# Tuning a minibinder against the SfsA nuclease

The starting design was a 78-residue helical minibinder against the DNA/RNA nuclease SfsA from Thermoprotei. All structures and binding effects here were computed, and none was measured.

Target sequence: MKIEDRVVECTIVERTSRFTVKVVIDNYVEKVHITNTGRLKEFIVKDKTGYCVEINGFKLKYRLIAVSDNGYAALIDTLLQERAFIQAVHGNYIPWFKNCYLYRRNYRLNNSVIDFVFKCNDRLVLVEVKSAVLRIDEYYGSYPDCPSIRGRKQIMDLIKYVENNGLAYIVFIVGLPRVYGFKPYSKADPIIAELLKEAYNKGVYLKAVSIYYDPFNKGIVLENPDLEVNL

Starting binder: NDDDSEEEQAKFRKFAKKLAKIIFDANLEKFKSANVKEAYKLVDALILDLKKKFGYSQKRLRTIARFLLFFYFQEKYQ

Computed backbone of the complex, before any changes:
């Protein structure tokens, strides 16, 4: 997927809030938007090279989408992660999710909001997407990077949904190049790790893909469309 | 070159996909027997050989590598 918006290079200075990062663009200090609310300790590090897109924001003119990683860039931007996954689904590049199209966003389910409803061969399928940019064991992406009450509620509601004969997926988007698989990070949230095991046993599909940023071609790359999930 | 136009990049991308398919097919048995780790290593070795033989830029080599991996995962999962 090619990024049509203008991409500019920046140098990371520091995180300034949950949603903002201080960077240098063309020798000017800028405050830029970030959509990923994870801690991102490996990426929001002084002097790392970042990549921003221009946005039509009221106060902020840029969004940080990617940070240099392993000869490419980690795609940390959750909006582009989701857009790339949806485009991959519509292009039939996802072998376990064929003939599906996006039907609805932000579906309210009991105590939570689920990212997407897809329609697959006339069946409705709930899909929750989780950003998985924390690297563990060198070659694995993981989720979460901190405790997530929201994540726990979503998993519990999806379990109930499939117990009532619904069809649901949790999809981990590993925003890292050259990974072997995905693992839950139980150290950050052991309750989520156990809930994911329960979700699997109850019939929630747990899937992963790897999607990273190539700064040389200014493109988002779907690398492994069926990334191994190690519970 | 380092400052390729958008048109030149698009033309190379089409060529790179065709070249990657030829290389993939010539190494099909190695790719079919490779797990993901081994496939990454095989792609890196093939790209190094292309650099030596044809002197492609790193940008262009990464494009070819991406298509080699595209064909590997397509074969593995489809």
């Amino acid at each position: 997927m090619k990024i049509e918006d203008r991409v500019v290079e920046c140098t990371i200075v520091e995180r300034t809030s949950r949603f903002t990062v201080k960077v240098v663009i063309d020798n000017y200090v800028e405050k830029v938007h970030i959509t990923n609310t994870g801690r991102l300790k490996e990426f929001i590090v002084k002097d790392k090279t970042g990549y921003c897109v221009e946005i039509n924001g009221f106060k902020l003119k840029y969004r940080l989408i990617a940070v240099s990683d392993n000869g490419y860039a980690a795609l940390i931007d959750t909006l582009l992660q989701e857009r790339a996954f949806i485009q991959a689904v519509h292009g039939n590049y996802i072998p376990w999710f064929k003939n599906c199209y996006l039907y609805r966003r932000n579906y309210r389910l009991n105590n939570s909001v689920i990212d997407f409803v897809f329609k697959c061969n006339d069946r409705l399928v709930l899909v929750e997407v989780k950003s998985a940019v924390l690297r563990i064991d060198e070659y694995y992406g993981s989720y979460p990077d901190c405790p997530s009450i929201r994540g726990r509620k979503q998993i519990m509601d999806l379990i109930k949904y499939v117990e009532n004969n619904g069809l649901a997926y949790i999809v981990f988007i590993v925003g890292l190049p050259r990974v072997y698989g995905f693992k839950p990070y139980s150290k950050a949230d052991p309750i989520i790790a156990e809930l994911l095991k329960e979700a699997y046993n109850k019939g929630v599909y747990l899937k992963a893909v790897s999607i990273y940023y190539d700064p040389f071609n200014k493109g988002i790359v779907l690398e492994n469309p069926d990334l191994e999930v190690n519970l | 070159n380092d400052d390729d136009s958008e048109e030149e990049q698009a033309k190379f991308r089409k060529f790179a996909k065709k070249l990657a398919k030829i290389i993939f097919d010539a190494n099909l048995e190695k790719f079919k027997s490779a797990n993901v780790k081994e496939a990454y290593k095989l792609v890196d070795a093939l790209i190094l050989d292309l650099k030596k033989k044809f002197g492609y830029s790193q940008k262009r080599l990464r494009t070819i590598a991406r298509f080699l991996l595209f064909f590997y995962f397509q074969e593995k999962y489809q």

The binder sat across target strands and loops, mainly using helices 2 and 3. On helix 2, Val36, Lys37 and Tyr40 leaned on target Tyr180, and Asp44 formed a salt bridge with target Arg178. On helix 3, Lys59, Arg62 and Thr63 met the patch around target Phe216 and Asn217, Arg66 rested on target Val221, and Phe73 and Tyr77 covered target residues 223 to 226.

Every mutation below is in the binder and was made on the current lead, the best design up to that point.

## 1. Lys37Val + Val43Leu

Of the two, the current lead and this variant, the better predicted binder was the lead. In helix 2, Val37 still touched target Tyr180, and position 43 still only grazed target Arg178. Binder Tyr40 lost its hydrogen bond to the backbone of target Val179, so the helix may have shifted without gaining anything.

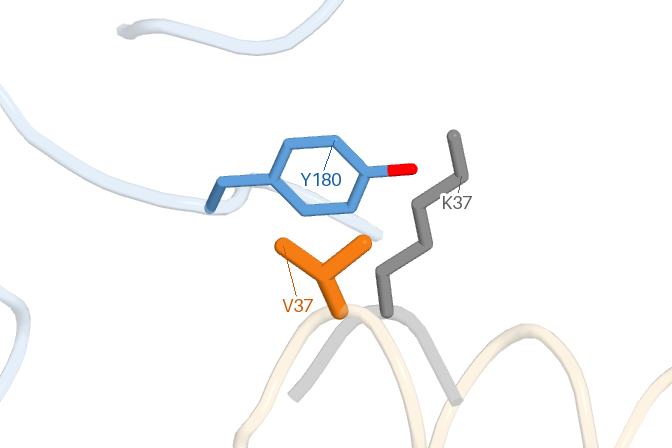
Lys37Val beside target Tyr180, with the old side chain gray, the new one orange and target residues blue. The close-ups each come from a single predicted structure, whose polar contacts are dashed; the text counts only contacts that most of the models share.

## 2. Glu8Asp + Tyr40Phe

The calculations placed Glu8Asp + Tyr40Phe about level with the current lead. Position 8, in helix 1, had no stable target contact either way. Phe40 gave up tyrosine's hydrogen bonds to target Glu223 and the Val179 backbone but kept its ring against target Arg178, Tyr180 and Glu223. Binder Arg66 gained a salt bridge to target Asp214. The hydroxyl seemed dispensable here.

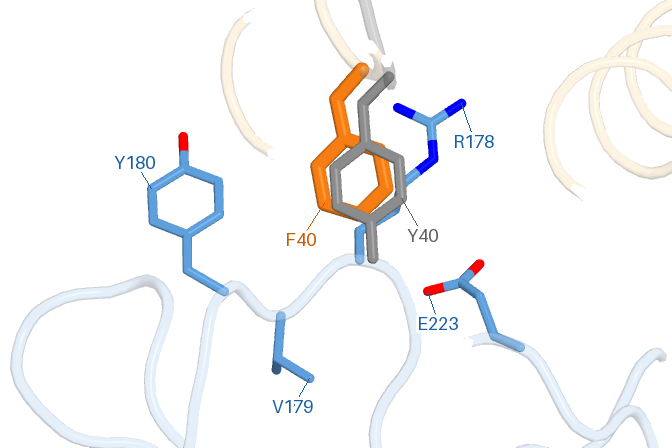
Tyr40Phe among target Arg178, Val179, Tyr180 and Glu223.

## 3. Tyr40Phe + Leu69Phe

Tyr40Phe + Leu69Phe was a large predicted loss for binding. In helix 3, Leu69 had only brushed target Arg178 and Glu223, whereas Phe69 pressed on Arg178. Phe40 lacked the tyrosine hydrogen bonds and this time also lost contact with target Glu223. Since variant 2 tolerated Phe40, the two rings may have crowded each other.

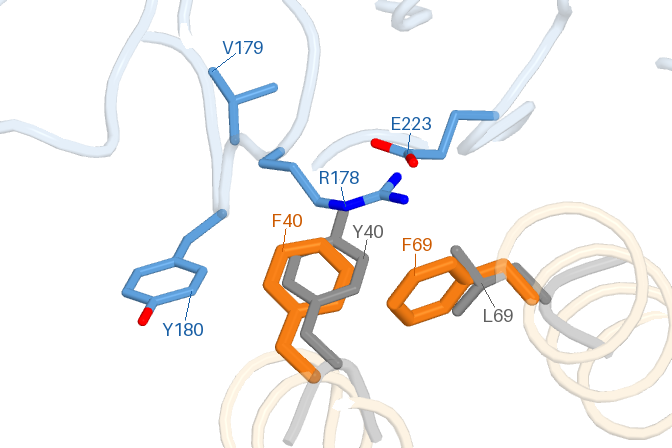
Tyr40Phe and Leu69Phe with target Arg178, Val179, Tyr180 and Glu223.

## 4. Lys37Ile + Phe73His

As far as predicted binding went, Lys37Ile + Phe73His was severely detrimental. The complex could no longer be modelled reliably, so the new contacts were unknown. Lys37 had touched target Tyr180, and Phe73, in helix 3, had covered target Glu223, Asn224 and Pro225. A smaller, more polar histidine may have covered that stretch poorly, though Ile37 could share the blame.

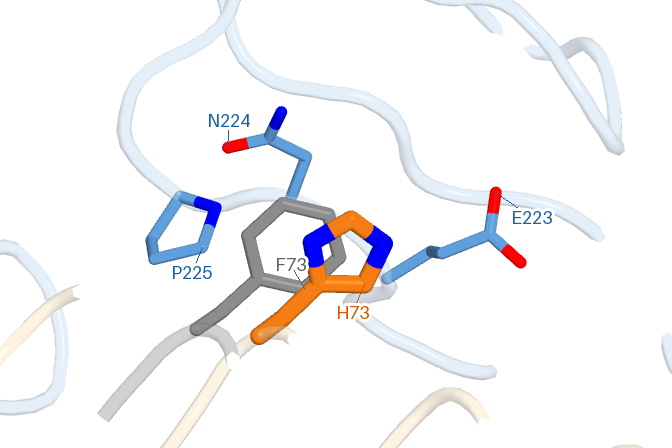
Phe73His with target Glu223, Asn224 and Pro225.

## 5. Phe73Tyr

Following Phe73Tyr, the binder was predicted to bind more weakly. Tyr73 kept the packing on target Glu223, Asn224 and Pro225 and added a hydrogen bond to Asn224, so the contacts alone did not explain the loss. A hydroxyl must shed water to enter an interface, and the new bond may not have repaid that cost.

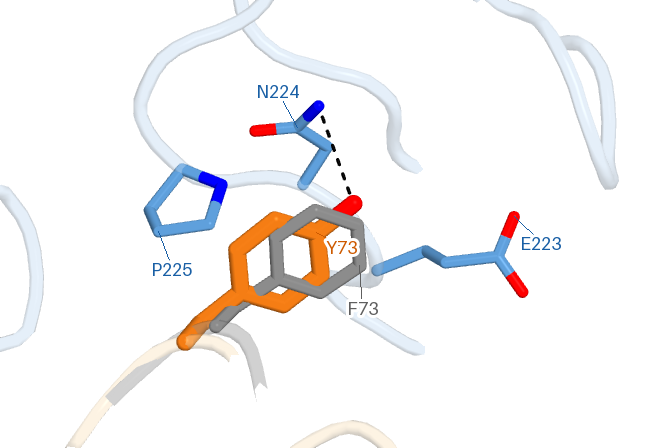
Phe73Tyr against target Glu223, Asn224 and Pro225.

## 6. Gln9Glu + Phe73Leu

Our calculations indicated that Gln9Glu + Phe73Leu strongly disfavored complex formation. No dependable binding arrangement emerged. Gln9, in helix 1, had hardly reached target Lys2, making Phe73 the likelier cause. Leucine is hydrophobic but lacks the flat face that had lain over target Glu223 to Pro225.

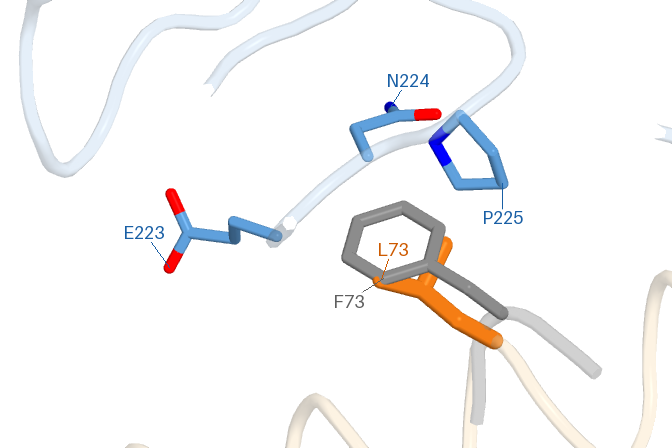
Phe73Leu with target Glu223, Asn224 and Pro225.

## 7. Tyr40Glu + Thr63Tyr

Between the current lead and Tyr40Glu + Thr63Tyr, the lead was by far the better predicted binder. The variant docked differently, and neither new residue held a lasting contact. Gone were Tyr40's packing and hydrogen bonds, along with Thr63's hydrogen bond to target Asn217. Replacing a ring with an acid near target Glu223 could have been disruptive, as could the extra bulk at 63.

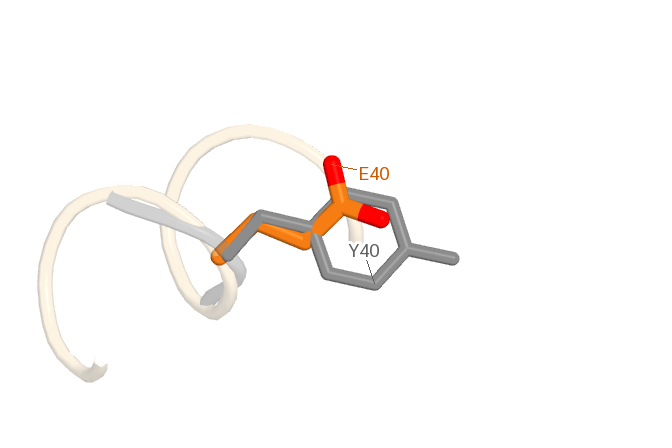
Tyr40Glu, with the old binder laid onto the new pose and no target residue close enough to draw.

## 8. Asp44Pro

Asp44Pro came out below the current lead in predicted binding. The salt bridge to target Arg178 disappeared, Pro44 made no replacement contact, and binder Arg62 came off target Tyr72. Proline also lacks the backbone NH a helix relies on, so both the missing charge and a distorted helix 2 may have contributed.

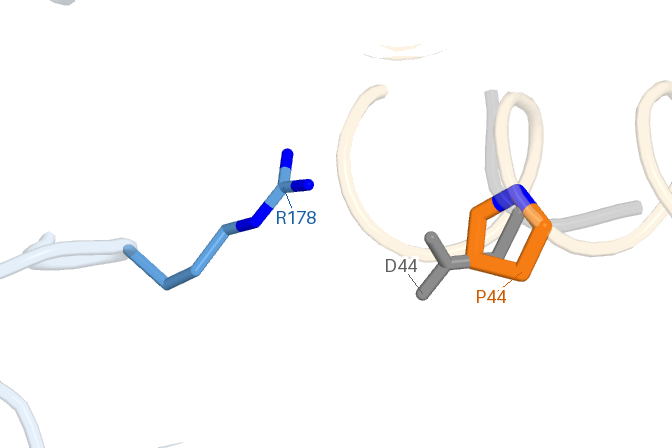
Asp44Pro beside target Arg178.

## 9. Tyr40Asn + Lys59Arg

Tyr40Asn + Lys59Arg was a heavy loss for modelled binding. Asn40 hydrogen-bonded to target Arg178 and touched Tyr180 but no longer reached Glu223. Arg59 kept target Phe216, though it and binder Thr63 both let go of target Asn217. New polar links from binder Arg13, Arg62 and Arg66 did not rescue the variant, suggesting that they were poor substitutes for a ring at 40.

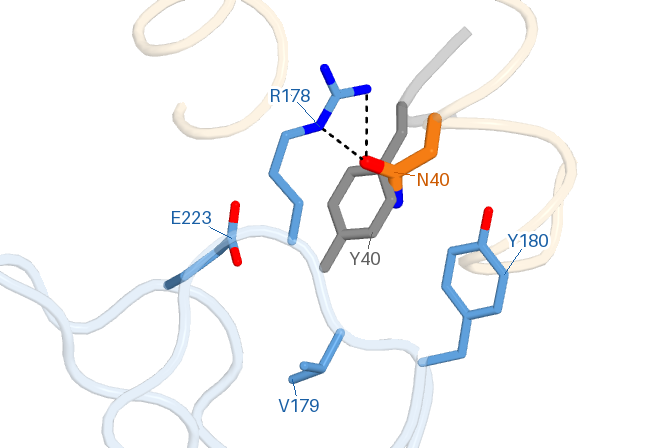
Tyr40Asn among target Arg178, Val179, Tyr180 and Glu223.

## 10. Tyr56Phe + Ala65Glu

For predicted binding, Tyr56Phe + Ala65Glu was beneficial, and both mutations were carried forward in the new lead. Loop position 56 had no stable target contact before or after. Ala65, in helix 3, had none either, but Glu65 packed against and hydrogen-bonded to target Tyr72 and formed a salt bridge with target Arg178. A longer acidic side chain suited that hydroxyl and positive charge, making Glu65 the likelier contributor, although it was not tested alone.

Elsewhere, hydrogen bonds were reshuffled. Binder Arg13 replaced Thr63 at target Asn217, binder Arg62 traded target Gly71 for Tyr72, and binder Tyr40 lost its bond to target Val179.

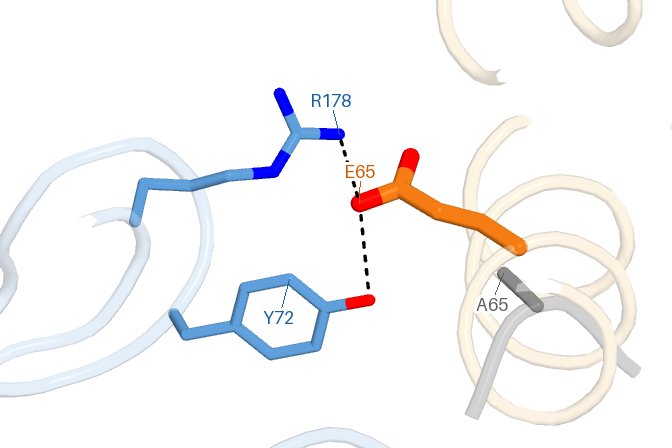
Ala65Glu with target Tyr72 and Arg178.

## 11. Thr63Leu + Leu69Phe

After Thr63Leu + Leu69Phe, the binder was expected to bind about as strongly as before, so the lead stayed. Two glancing contacts became firmer, with Leu63 on target Asn217 and Phe69 on target Arg178. Gains elsewhere, including binder Gln58 on target Phe216, came with losses such as binder Val36 leaving target Tyr180. The changes may simply have cancelled.

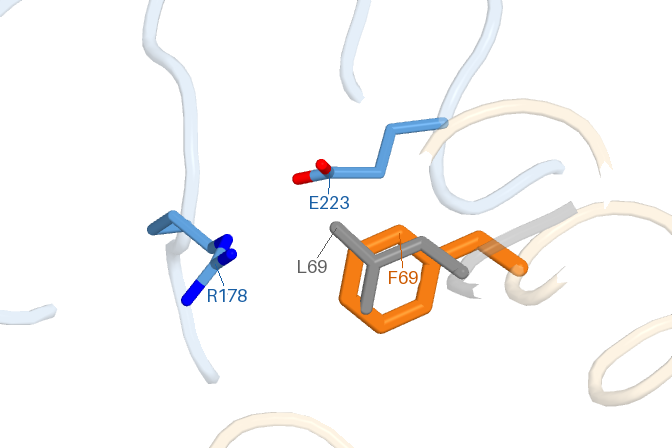
Leu69Phe near target Arg178 and Glu223.

## 12. Leu69Ile

Our calculations indicated that Leu69Ile was roughly neutral toward complex formation. Ile69 sat more firmly on target Glu223 than leucine had, while binder Arg13 and Tyr77 lost hydrogen bonds to target Asn217 and Asn224, respectively. Either aliphatic shape seemed acceptable.

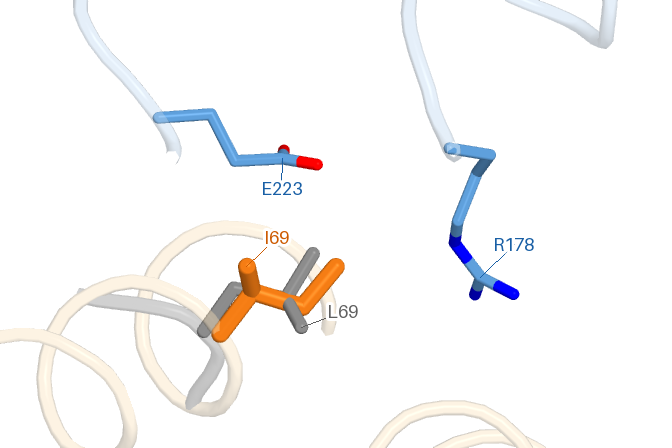
Leu69Ile near target Arg178 and Glu223.

## 13. Ala10Glu

Of the current lead and the Ala10Glu variant, neither was clearly the better predicted binder. Neither side chain held on to the target from this helix 1 position, so the added charge apparently had no partner.

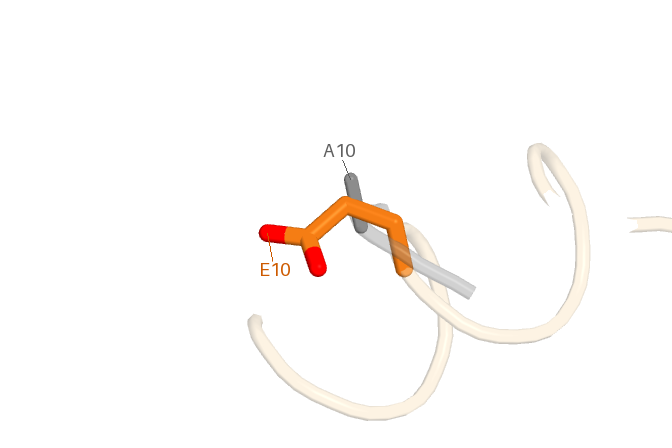
Ala10Glu, with no target residue close enough to draw.

## 14. Leu69Phe + Glu75Asn

The predictions put Leu69Phe + Glu75Asn below the current lead. Phe69 now settled on target Glu223, and position 75, also in helix 3, remained without a stable contact. Binder Phe73 gained packing on target Pro225, while binder Arg13 lost its bond to target Asn217. These changes offered no clear explanation, though asparagine's lower helix propensity might have mattered.

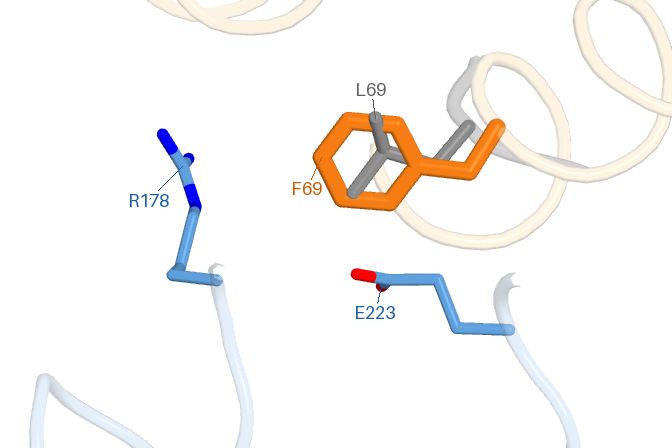
Leu69Phe with target Arg178 and Glu223.

## 15. Lys59Leu

Lys59Leu was predicted to be about binding-neutral. Both side chains lay against target Phe216, suggesting that this contact used lysine's hydrocarbon stem and had little need of its charge.

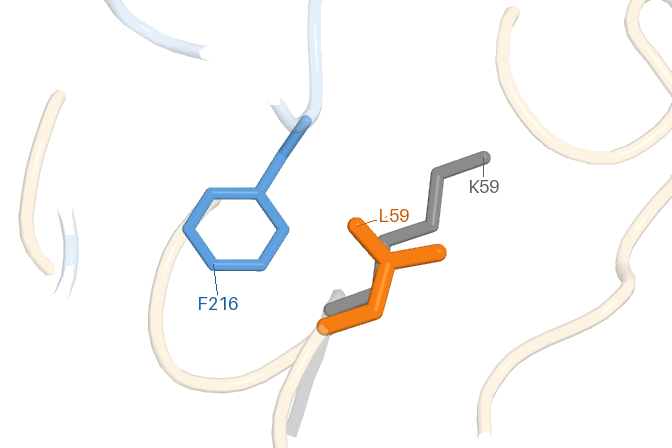
Lys59Leu against target Phe216.

## 16. Arg66Gln

In terms of computed binding, Arg66Gln was beneficial, and it was kept in the new lead. Arg66, in helix 3, had only rested on target Val221. Gln66 preserved that contact and added hydrogen bonds to target Tyr212 and Asp214. Its shorter side chain ends in an amide that can both donate and accept, which plausibly fitted this pair better.

Around it, binder Tyr40 regained its bond to target Val179, Gln58 met target Phe216, and Lys59 gained a backbone hydrogen bond with target Asn217. Binder Arg13 and Arg62 gave up some contacts.

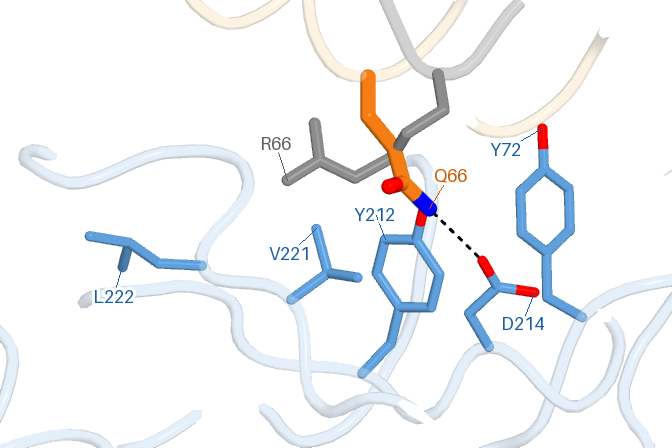
Arg66Gln among target Tyr72, Tyr212, Asp214, Val221 and Leu222.

## 17. Gln78Glu

With Gln78Glu, predicted binding was about as strong as before. The binder's last residue made no persistent target contact in either form, so the new charge probably stayed in solvent.

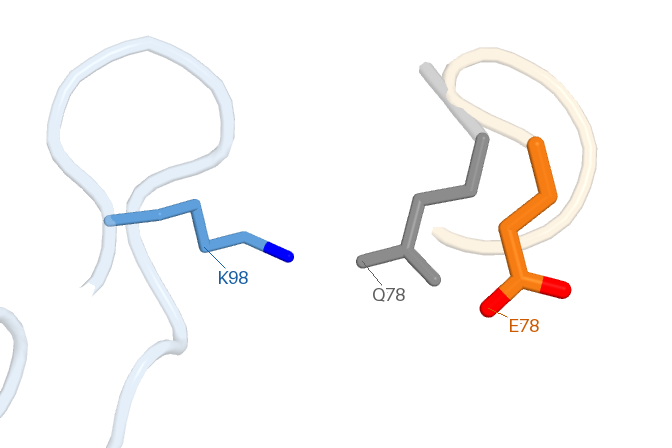
Gln78Glu with target Lys98.

## 18. Lys37Tyr + Glu65Lys

Our calculations indicated that Lys37Tyr + Glu65Lys sharply disfavored complex formation. Tyr37 still touched target Tyr180. Lys65, however, lost glutamate's contacts with target Tyr72 and turned the salt bridge with target Arg178 into a meeting of positive charges. Binder Tyr40, Gln58 and Lys59 also lost the contacts gained in variant 16. Charge reversal was the likelier cause, though the pair was not separated.

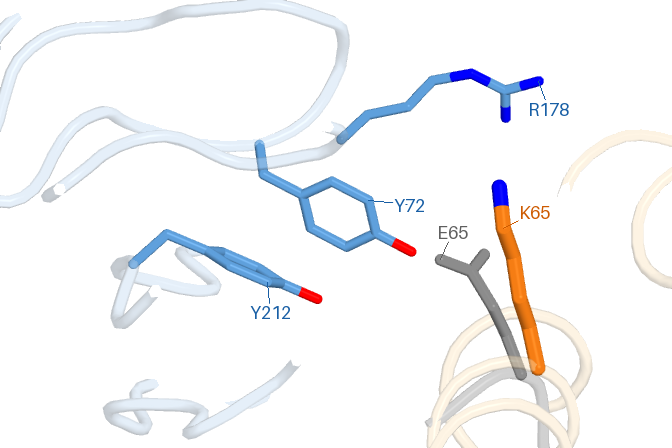
Glu65Lys with target Tyr72, Arg178 and Tyr212.

## What this target wants

The best design was variant 16, carrying Tyr56Phe + Ala65Glu + Arg66Gln. Its predicted binding was far better than the starting design's, and its interface was modelled with confidence.

Final binder: NDDDSEEEQAKFRKFAKKLAKIIFDANLEKFKSANVKEAYKLVDALILDLKKKFGFSQKRLRTIEQFLLFFYFQEKYQ

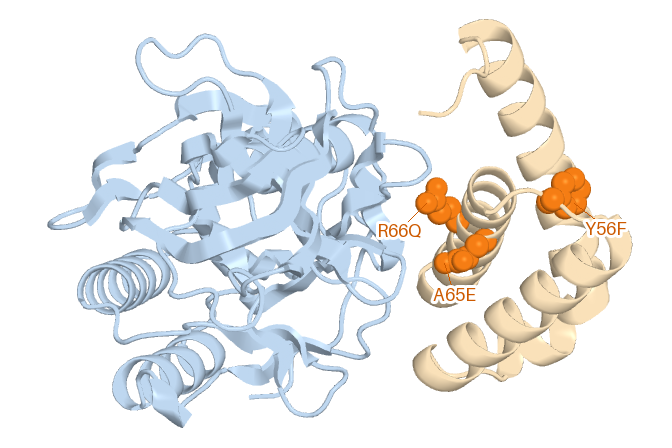
The final complex, with the target pale blue, the binder pale orange and side chains that differ from the start as orange spheres.

The predictions favored acidic binder residues around target Arg178, namely Asp44 and Glu65, with the latter also reaching target Tyr72. At binder position 66 they preferred glutamine to arginine, pairing it with target Tyr212 and Asp214. They also favored an aromatic ring at binder position 40, against target Arg178, Tyr180 and Glu223, and phenylalanine at 73, over target Glu223 to Pro225. Binder Arg62, paired with target Asp214, and Tyr77, on target Pro95 and Pro225, also supported the final interface but were never varied.

Binder position 59 accepted lysine or leucine, and 69 accepted leucine or isoleucine, while phenylalanine at 69 never appeared in an improved variant. Single changes at the noncontacting positions 10 and 78 made little difference.

The predictions argued against proline at binder position 44 and tyrosine at 73. With less certainty, since these came in pairs, they also argued against lysine at 65, glutamate or asparagine at 40, histidine or leucine at 73, and replacing Lys37. Extra hydrogen bonds appeared to help most when the existing packing survived, and even then they did not guarantee a predicted gain.